# Antibody design against photosystem reaction center subunit H

The target is photosystem reaction center subunit H from unclassified Candidatus Methanoperedenaceae, possibly a single domain of it.

Target sequence: MAKILAKSLFNKNVMLMDGSRLGIATNVIMDSHGGELVYLVVKPDIGVDIEKYEKQDNSIKIPFIAVRAAKDYALVDETLLV

Starting antibody Fv, numbered sequentially along each chain: VH: QVQLQESGAEVMKPGASVKISCKATGYSFPGLLNEWVKQRPGHGLEWIGEIERIEGETYYNEKFKGKATFTADTSSNTAYMQLSSLTSEDSAVYYCARLGGSLDYWGQGTTLTVSS VL: DIELTQSPATLSVTPGDSVSLSCRASQSVDIFLHWYQQKSHESPRLLIKYATISSSGIPSRFSGSGSGTDFTLSINSVETEDFGMYFCQQSYDEPFTFGGGTKLEIK

This is the structural model for those sequences.
Amino acid sequence: MAKILAKSLFNKNVMLMDGSRLGIATNVIMDSHGGELVYLVVKPDIGVDIEKYEKQDNSIKIPFIAVRAAKDYALVDETLLV
Amino acid sequence: QVQLQESGAEVMKPGASVKISCKATGYSFPGLLNEWVKQRPGHGLEWIGEIERIEGETYYNEKFKGKATFTADTSSNTAYMQLSSLTSEDSAVYYCARLGGSLDYWGQGTTLTVSS
Amino acid sequence: DIELTQSPATLSVTPGDSVSLSCRASQSVDIFLHWYQQKSHESPRLLIKYATISSSGIPSRFSGSGSGTDFTLSINSVETEDFGMYFCQQSYDEPFTFGGGTKLEIK
Repeated sequence: MAKILAKSLFNKNVMLMDGSRLGIATNVIMDSHGGELVYLVVKPDIGVDIEKYEKQDNSIKIPFIAVRAAKDYALVDETLLV
Repeated sequence: QVQLQESGAEVMKPGASVKISCKATGYSFPGLLNEWVKQRPGHGLEWIGEIERIEGETYYNEKFKGKATFTADTSSNTAYMQLSSLTSEDSAVYYCARLGGSLDYWGQGTTLTVSS
Repeated sequence: DIELTQSPATLSVTPGDSVSLSCRASQSVDIFLHWYQQKSHESPRLLIKYATISSSGIPSRFSGSGSGTDFTLSINSVETEDFGMYFCQQSYDEPFTFGGGTKLEIK
């Protein structure tokens, strides 16, 4: 099981499994009790349809359960989004 | 349908420069990253690098720094790769492709022949 | 750079045979391993993405398995149209790299 370090996600391209780019990872949100990563905060590309995503100010939140990290980008499994 | 159309075959002399184009049609916002790949017989496939078409961010394989230069024209949805100081080792088929984590769409390839 | 080693280099089979192609990475690439088919005089075609997920329009006889360092492309009941080159590629770390290929040919 791969361990994801929060700072390793900053400024990475965030890709969907269909080959499209969602945007750039800008932050993470952690559970205050356990310090577990709960959300990835993504600045979406212009023109990306963000209606199906939970919002955070001018960005979107992706449940961390749906995130898999490569060294150079993050991958979002849309089947794990509610 | 997403299609990547590359410019035609080129025959060049050593020391010259060449610019290969890759026009995308049928694109939506998916596929903003454009990859370049080199293929020579006996050397397999080599990733040259990528360009993000909107902001112009580029990432190069170290092996090709100084050899390849990427640009993009958003108004025509076309990416470009310039190869400089050509040698016979630059003779190859060059592909553009769309990155989706994987290379799901490929251009038809551009054959470059460098000969004296 | 992450080295991908494909084996065997050549695989000679009769249509109808089932085969497995191997790709081994020099370090873990997690699930970030993809498979391509390239027929003579054609561009590569994506078969399998993220180790196990079939690309759109790929016949069900193609399947992928593995994670980490050891990956397999399986072709169940090879058809005459399947002969050609097969490459693996990792997208875990730049530079992205390809395996040397396996040639699938008629016996």

All structures and binding outcomes here come from computational prediction, not measurement.

## Candidate 1

Heavy-chain L32N/G100W with light-chain D30W is predicted to impair binding severely. In the starting design, light-chain Asp30 in CDR-L1 forms a salt bridge with target Arg68, which tryptophan cannot reproduce. Heavy-chain Leu32 makes no lasting contact, and Gly100 only grazes the target. The variant has no reliable placement, so the cause remains open.

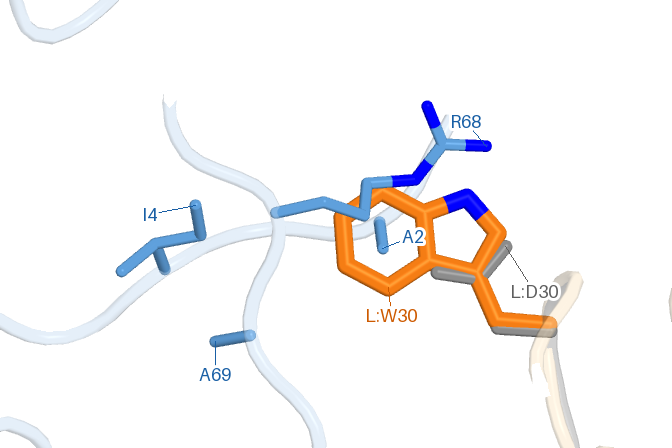
Light-chain D30W near target Arg68 and Ala69, with the old side chain gray, the new one orange and target residues blue. Only one of the repeated predictions is pictured each time, with dashes for its possible hydrogen bonds; the text goes by what most predictions agree on, which may be fewer bonds.

## Candidate 2

Heavy-chain G101A with light-chain E94R outperforms the starting design in silico and becomes the incumbent. Light-chain Glu94 in CDR-L3 hydrogen-bonds to target Asp72 through its backbone but brings two negative charges together. Arg94 forms a salt bridge instead. This probably explains the gain, since heavy-chain Ala101 makes no persistent contact.

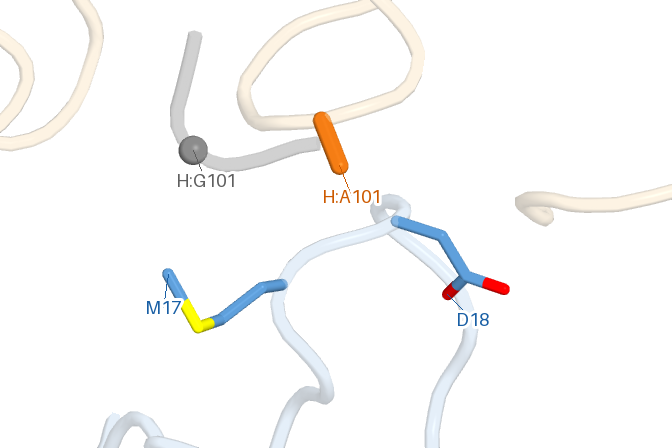
Heavy-chain G101A near target Met17 and Asp18.

## Candidate 3

Light-chain D30N/F32L underperforms badly in silico. The incumbent's Asp30 now only skims the target, whereas Phe32 rests against target Arg68, Ala69, Ala70, Tyr73 and Leu75. No dependable complex emerges, perhaps because leucine cannot cover this strand surface as a flat ring does.

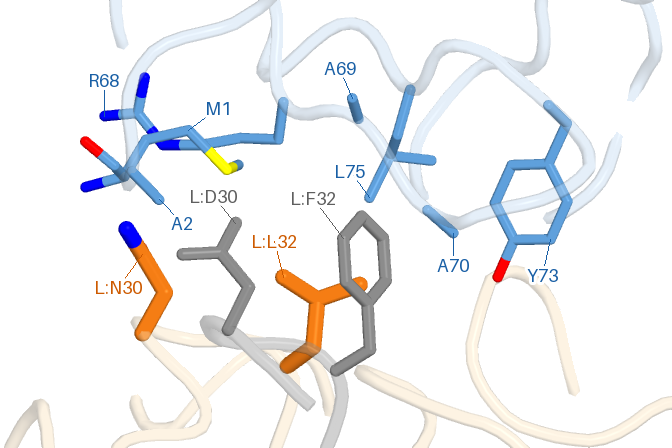
Light-chain D30N/F32L with target Arg68, Ala69, Ala70, Tyr73 and Leu75.

## Candidate 4

Light-chain D93E/R94Y is predicted to impair binding. Glu93 preserves the salt bridge to target Lys71, but Tyr94 exchanges the one to target Asp72 for packing and a backbone hydrogen bond. Added contacts elsewhere apparently cannot repay the lost charge pair.

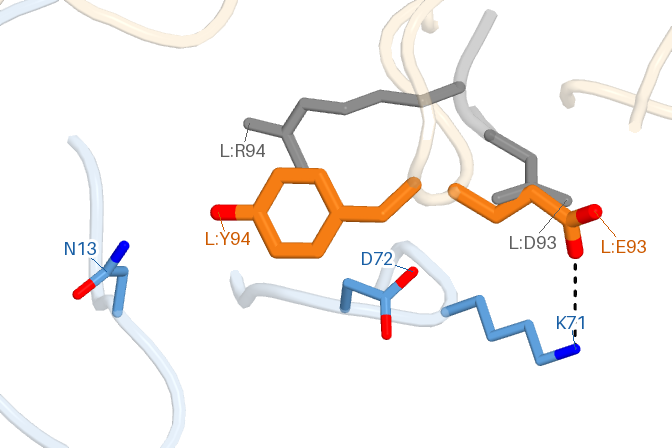
Light-chain D93E/R94Y beside target Lys71 and Asp72.

## Candidate 5

With heavy-chain P30L/A101M and light-chain D93N, the design underperforms in silico. Met101 in CDR-H3 reaches target Met15 and Tyr73, while Leu30 loses a faint contact. Neutral Asn93 gives up the salt bridge to target Lys71, and light-chain Ser91 loses a backbone hydrogen bond to target Tyr73. These polar losses may outweigh the new packing.

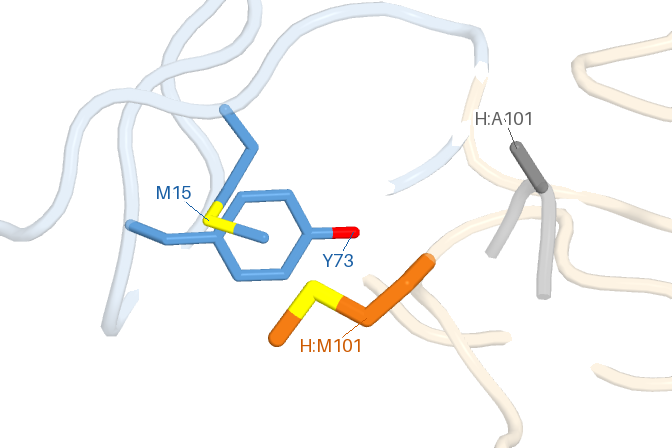
Heavy-chain A101M with target Met15 and Tyr73.

## Candidate 6

Heavy-chain S102R with light-chain D30N/Y92H is predicted to impair binding. Arg102 gains contact with target Asp18, Asn30 remains marginal, and His92 keeps tyrosine's packing with target Ala70 and backbone hydrogen bond with Lys71. However, light-chain Asp93 loses its salt bridge to that lysine, a possible cause. Because Asn30 permits a complex here, F32L becomes the likelier culprit in candidate 3.

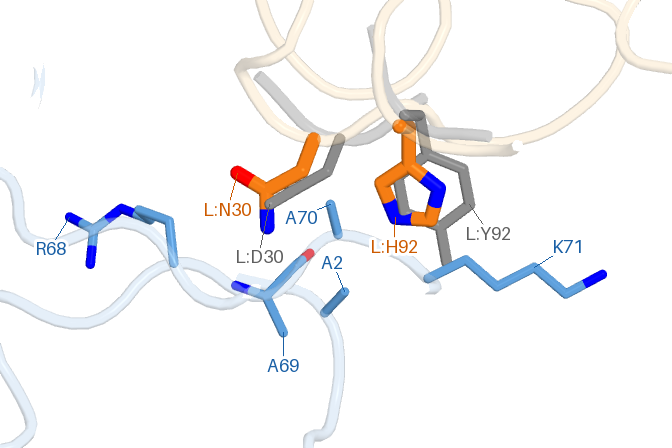
Light-chain D30N/Y92H near target Arg68, Ala69, Ala70 and Lys71.

## Candidate 7

Light-chain F32E/Y92I falls far behind the incumbent in silico. Both replacements remove aromatic rings that meet target Ala70, and the antibody finds no trustworthy placement. Glutamate plausibly suits Phe32's largely nonpolar site poorly, despite target Arg68 nearby.

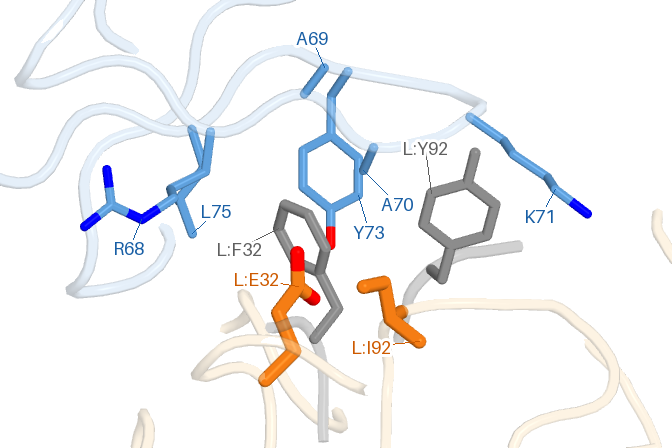
Light-chain F32E/Y92I with target Arg68, Ala70, Lys71 and Tyr73.

## Candidate 8

Light-chain F32I/I53V is predicted to impair binding sharply, leaving the complex undefined. Valine shortens the CDR-L2 side chain that meets target Met17, and branched isoleucine replaces the Phe32 ring. Hydrophobicity alone seems insufficient at position 32, although neither replacement is tested separately.

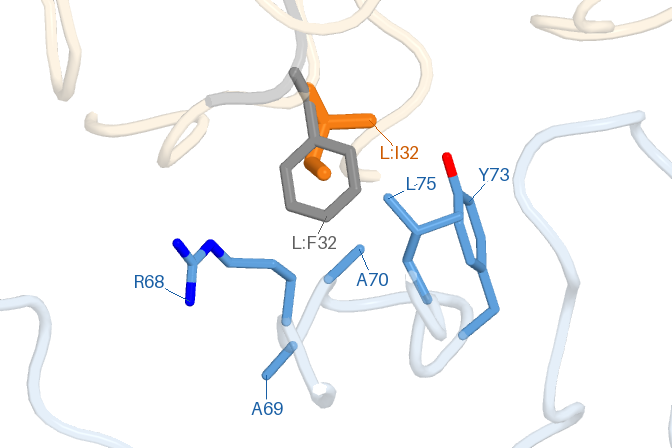
Light-chain F32I with target Arg68, Ala69, Ala70, Tyr73 and Leu75.

## Candidate 9

Heavy-chain G100Y with light-chain I31R underperforms by a wide margin in silico. Tyr100 adds contact with target Tyr73, where glycine had no steady partner. But Arg31 replaces isoleucine's packing against target Arg68 with a close approach of positive charges, making repulsion a reasonable explanation.

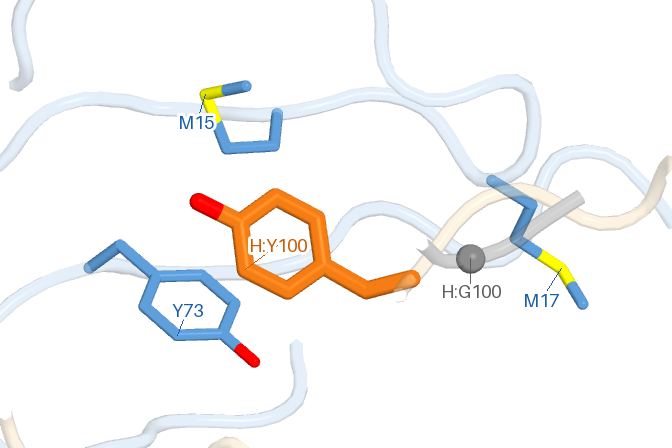
Heavy-chain G100Y near target Met15, Met17 and Tyr73.

## Candidate 10

Heavy-chain G100S with light-chain D30Y is predicted to impair binding greatly. The variant cannot be placed with confidence. Neither original residue makes a firm contact in the incumbent, so the contacts do not explain this result.

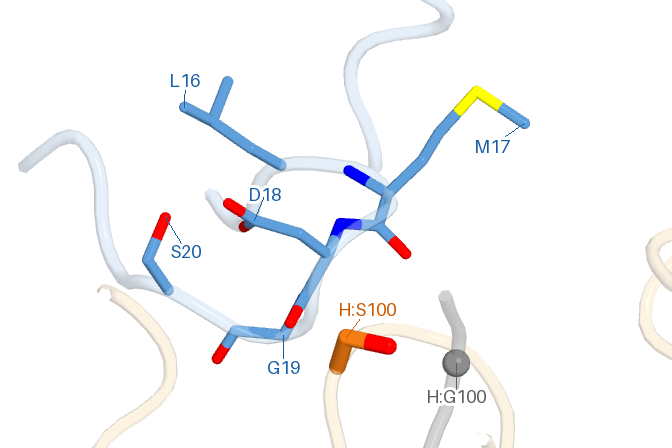
Heavy-chain G100S near target Met17, Asp18 and Gly19.

## Candidate 11

Heavy-chain A101P with light-chain Y92L underperforms in silico. Pro101 gains contact with target Met15 and Tyr73, while Leu92 keeps the backbone hydrogen bond to target Lys71 but leaves Ala70. The antibody shifts, and light-chain Asp93's salt bridge and Ser91's backbone hydrogen bond disappear. Either replacement could be disturbing CDR-L3's fit.

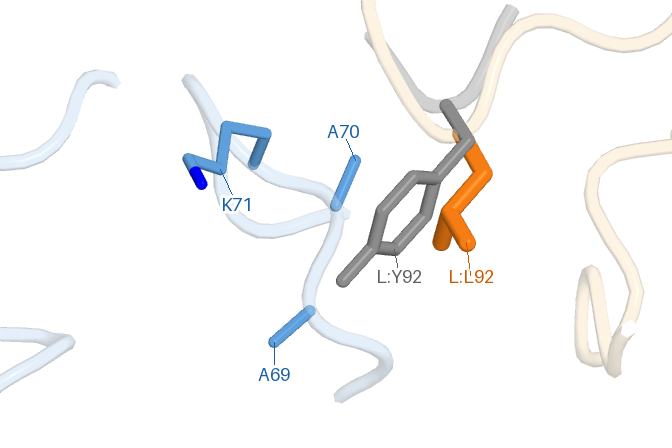
Light-chain Y92L beside target Ala69, Ala70 and Lys71.

## Candidate 12

Heavy-chain L99Q with light-chain F96D is predicted to improve binding, giving a new incumbent. Leu99 in CDR-H3 only brushes the target, but glutamine's amide hydrogen-bonds to the backbone of target Asp18. Asp96 in CDR-L3 turns a position without steady contact into a salt bridge with target Lys71. Heavy-chain Tyr59 also gains a hydrogen bond to target Asp72. Together these appear to outweigh light-chain Ser91's lost hydrogen bonds to target Tyr73.

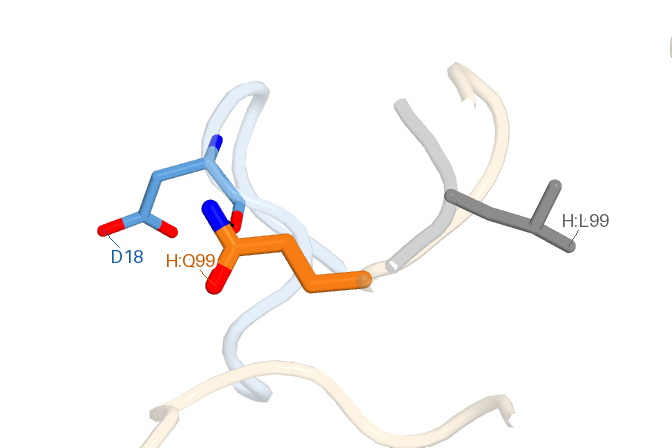
Heavy-chain L99Q beside target Asp18.

## Candidate 13

Heavy-chain I54K/G100K with light-chain S91D outperforms in silico, and all three replacements carry forward. Lys100 makes firmer contact with target Gly19 than glycine does. Lys54 in CDR-H2 stays unengaged, and Asp91, like serine, is marginal. Elsewhere, light-chain Asp30 settles against target Arg68 and Lys49 hydrogen-bonds to the target Met17 backbone, though Ile53 loses its contacts. Lysine near the target's Asp18 and aspartate near its Lys71 may help electrostatically, but no replacement can be credited alone.

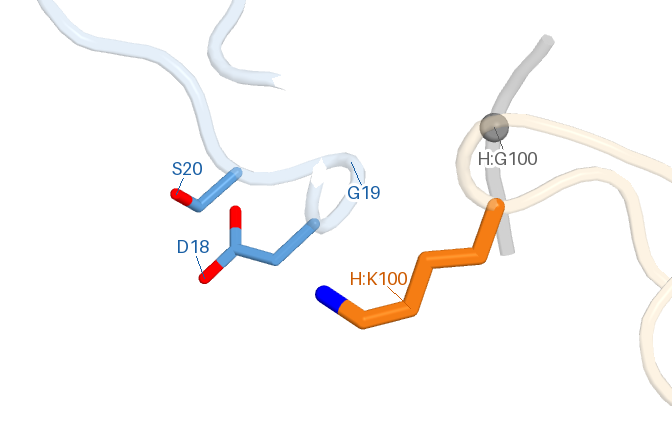
Heavy-chain G100K with target Asp18, Gly19 and Ser20.

## Candidate 14

Light-chain D91Y/Y92R is predicted to impair binding substantially. Tyr91 gains packing with target Lys71 and Tyr73, and Arg92 retains its predecessor's contacts, while light-chain Asp30 loses packing with target Arg68. Removing a negative charge and adding a positive one near target Lys71 may cost more than the extra contact provides.

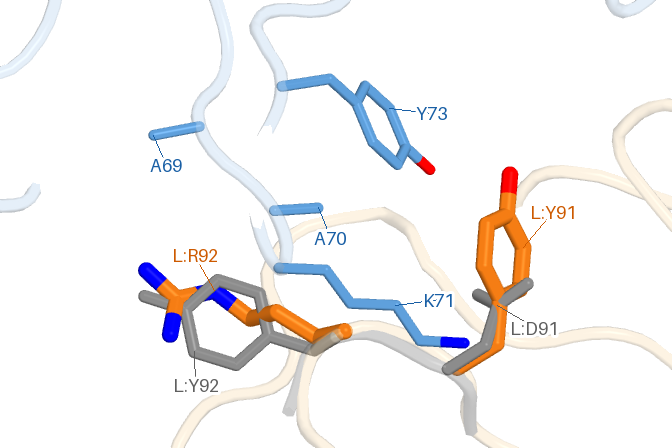
Light-chain D91Y/Y92R with target Ala70, Lys71 and Tyr73.

## Candidate 15

Heavy-chain K100S/A101V underperforms markedly in silico. Both new residues touch target Gly19, and heavy-chain Glu50 gains a salt bridge to target Lys71. Yet light-chain Asp30 and Ile31 lose packing with target Arg68 and Asp77, respectively. Losing lysine's charge or adding valine's branching may unsettle the wider interface.

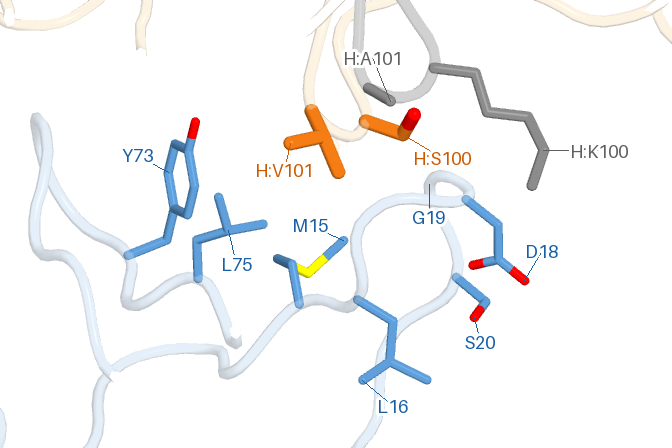
Heavy-chain K100S/A101V near target Asp18, Gly19 and Ser20.

## Candidate 16

Light-chain F32W/D96Y is predicted to impair binding drastically, and no credible complex forms. Tyrosine cannot supply Asp96's salt bridge to target Lys71, and tryptophan may be too large for Phe32's site. Either could be responsible.

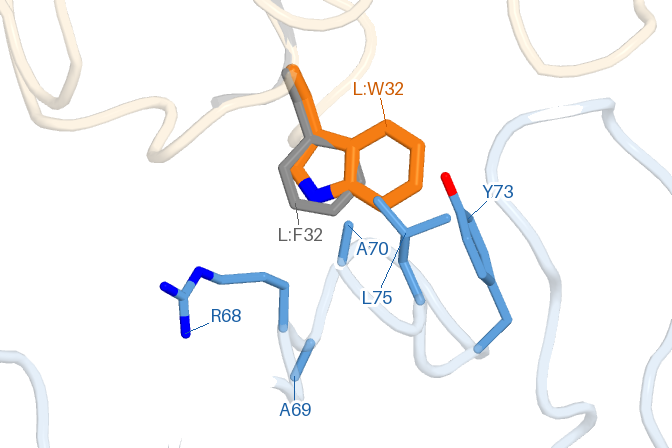
Light-chain F32W with target Arg68, Ala69, Ala70, Tyr73 and Leu75.

## Candidate 17

Light-chain D30Y/Y50V strongly underperforms the incumbent in silico. Tyr30 contacts target Arg68 and Leu75 but reduces the Arg68 salt bridge to a hydrogen bond. In CDR-L2, Val50 meets target Tyr73 instead of Met17 and Leu75. The antibody shifts, detaching heavy-chain Lys100 and light-chain Ile31. New heavy-chain salt bridges to target Lys71 apparently do not compensate.

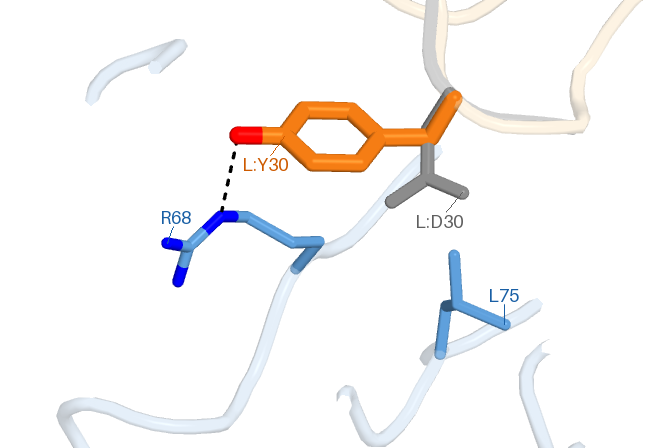
Light-chain D30Y with target Arg68 and Leu75.

## The resulting design

Candidate 13 is the best overall, carrying heavy-chain I54K/L99Q/G100K/G101A and light-chain S91D/E94R/F96D. Its interface is confidently modelled, and it is predicted to bind far better than the starting design.

Final sequence: VH: QVQLQESGAEVMKPGASVKISCKATGYSFPGLLNEWVKQRPGHGLEWIGEIERKEGETYYNEKFKGKATFTADTSSNTAYMQLSSLTSEDSAVYYCARQKASLDYWGQGTTLTVSS VL: DIELTQSPATLSVTPGDSVSLSCRASQSVDIFLHWYQQKSHESPRLLIKYATISSSGIPSRFSGSGSGTDFTLSINSVETEDFGMYFCQQDYDRPDTFGGGTKLEIK

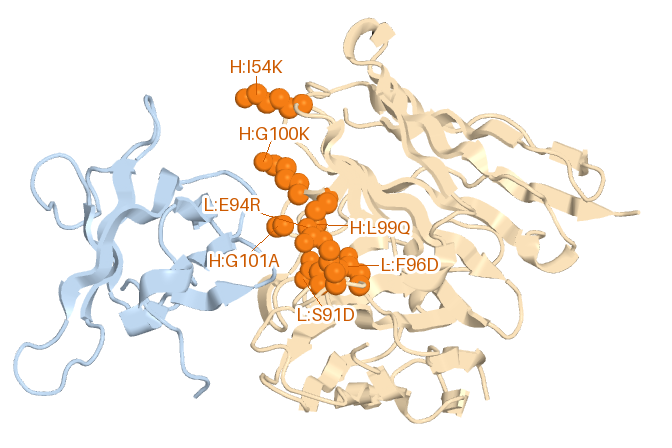
The final complex, with the target pale blue, the antibody pale orange and side chains that differ from the start as orange spheres.

## What the predictions favor

The light chain carries most of the interface. The predictions favor phenylalanine at its position 32, covering target Arg68, Ala69, Ala70, Tyr73 and Leu75. Around it, light-chain Tyr50 meets target Met17 and Leu75, Tyr92 meets Ala70 and the Lys71 backbone, and nonpolar Ile31 lies against Arg68 and Asp77.

They also favor complementary charges: light-chain Asp30 for target Arg68, Asp96 for Lys71, and Arg94 for Asp72. The target's Met17–Gly19 loop suits polar partners, with light-chain Lys49 bonding to its backbone and heavy-chain Lys100 resting against Gly19.

The predictions argue against replacing light-chain Phe32 or Tyr92, placing positive charge at light-chain position 31, and trading salt bridges for extra packing. Since every candidate combines replacements, these preferences remain inferences.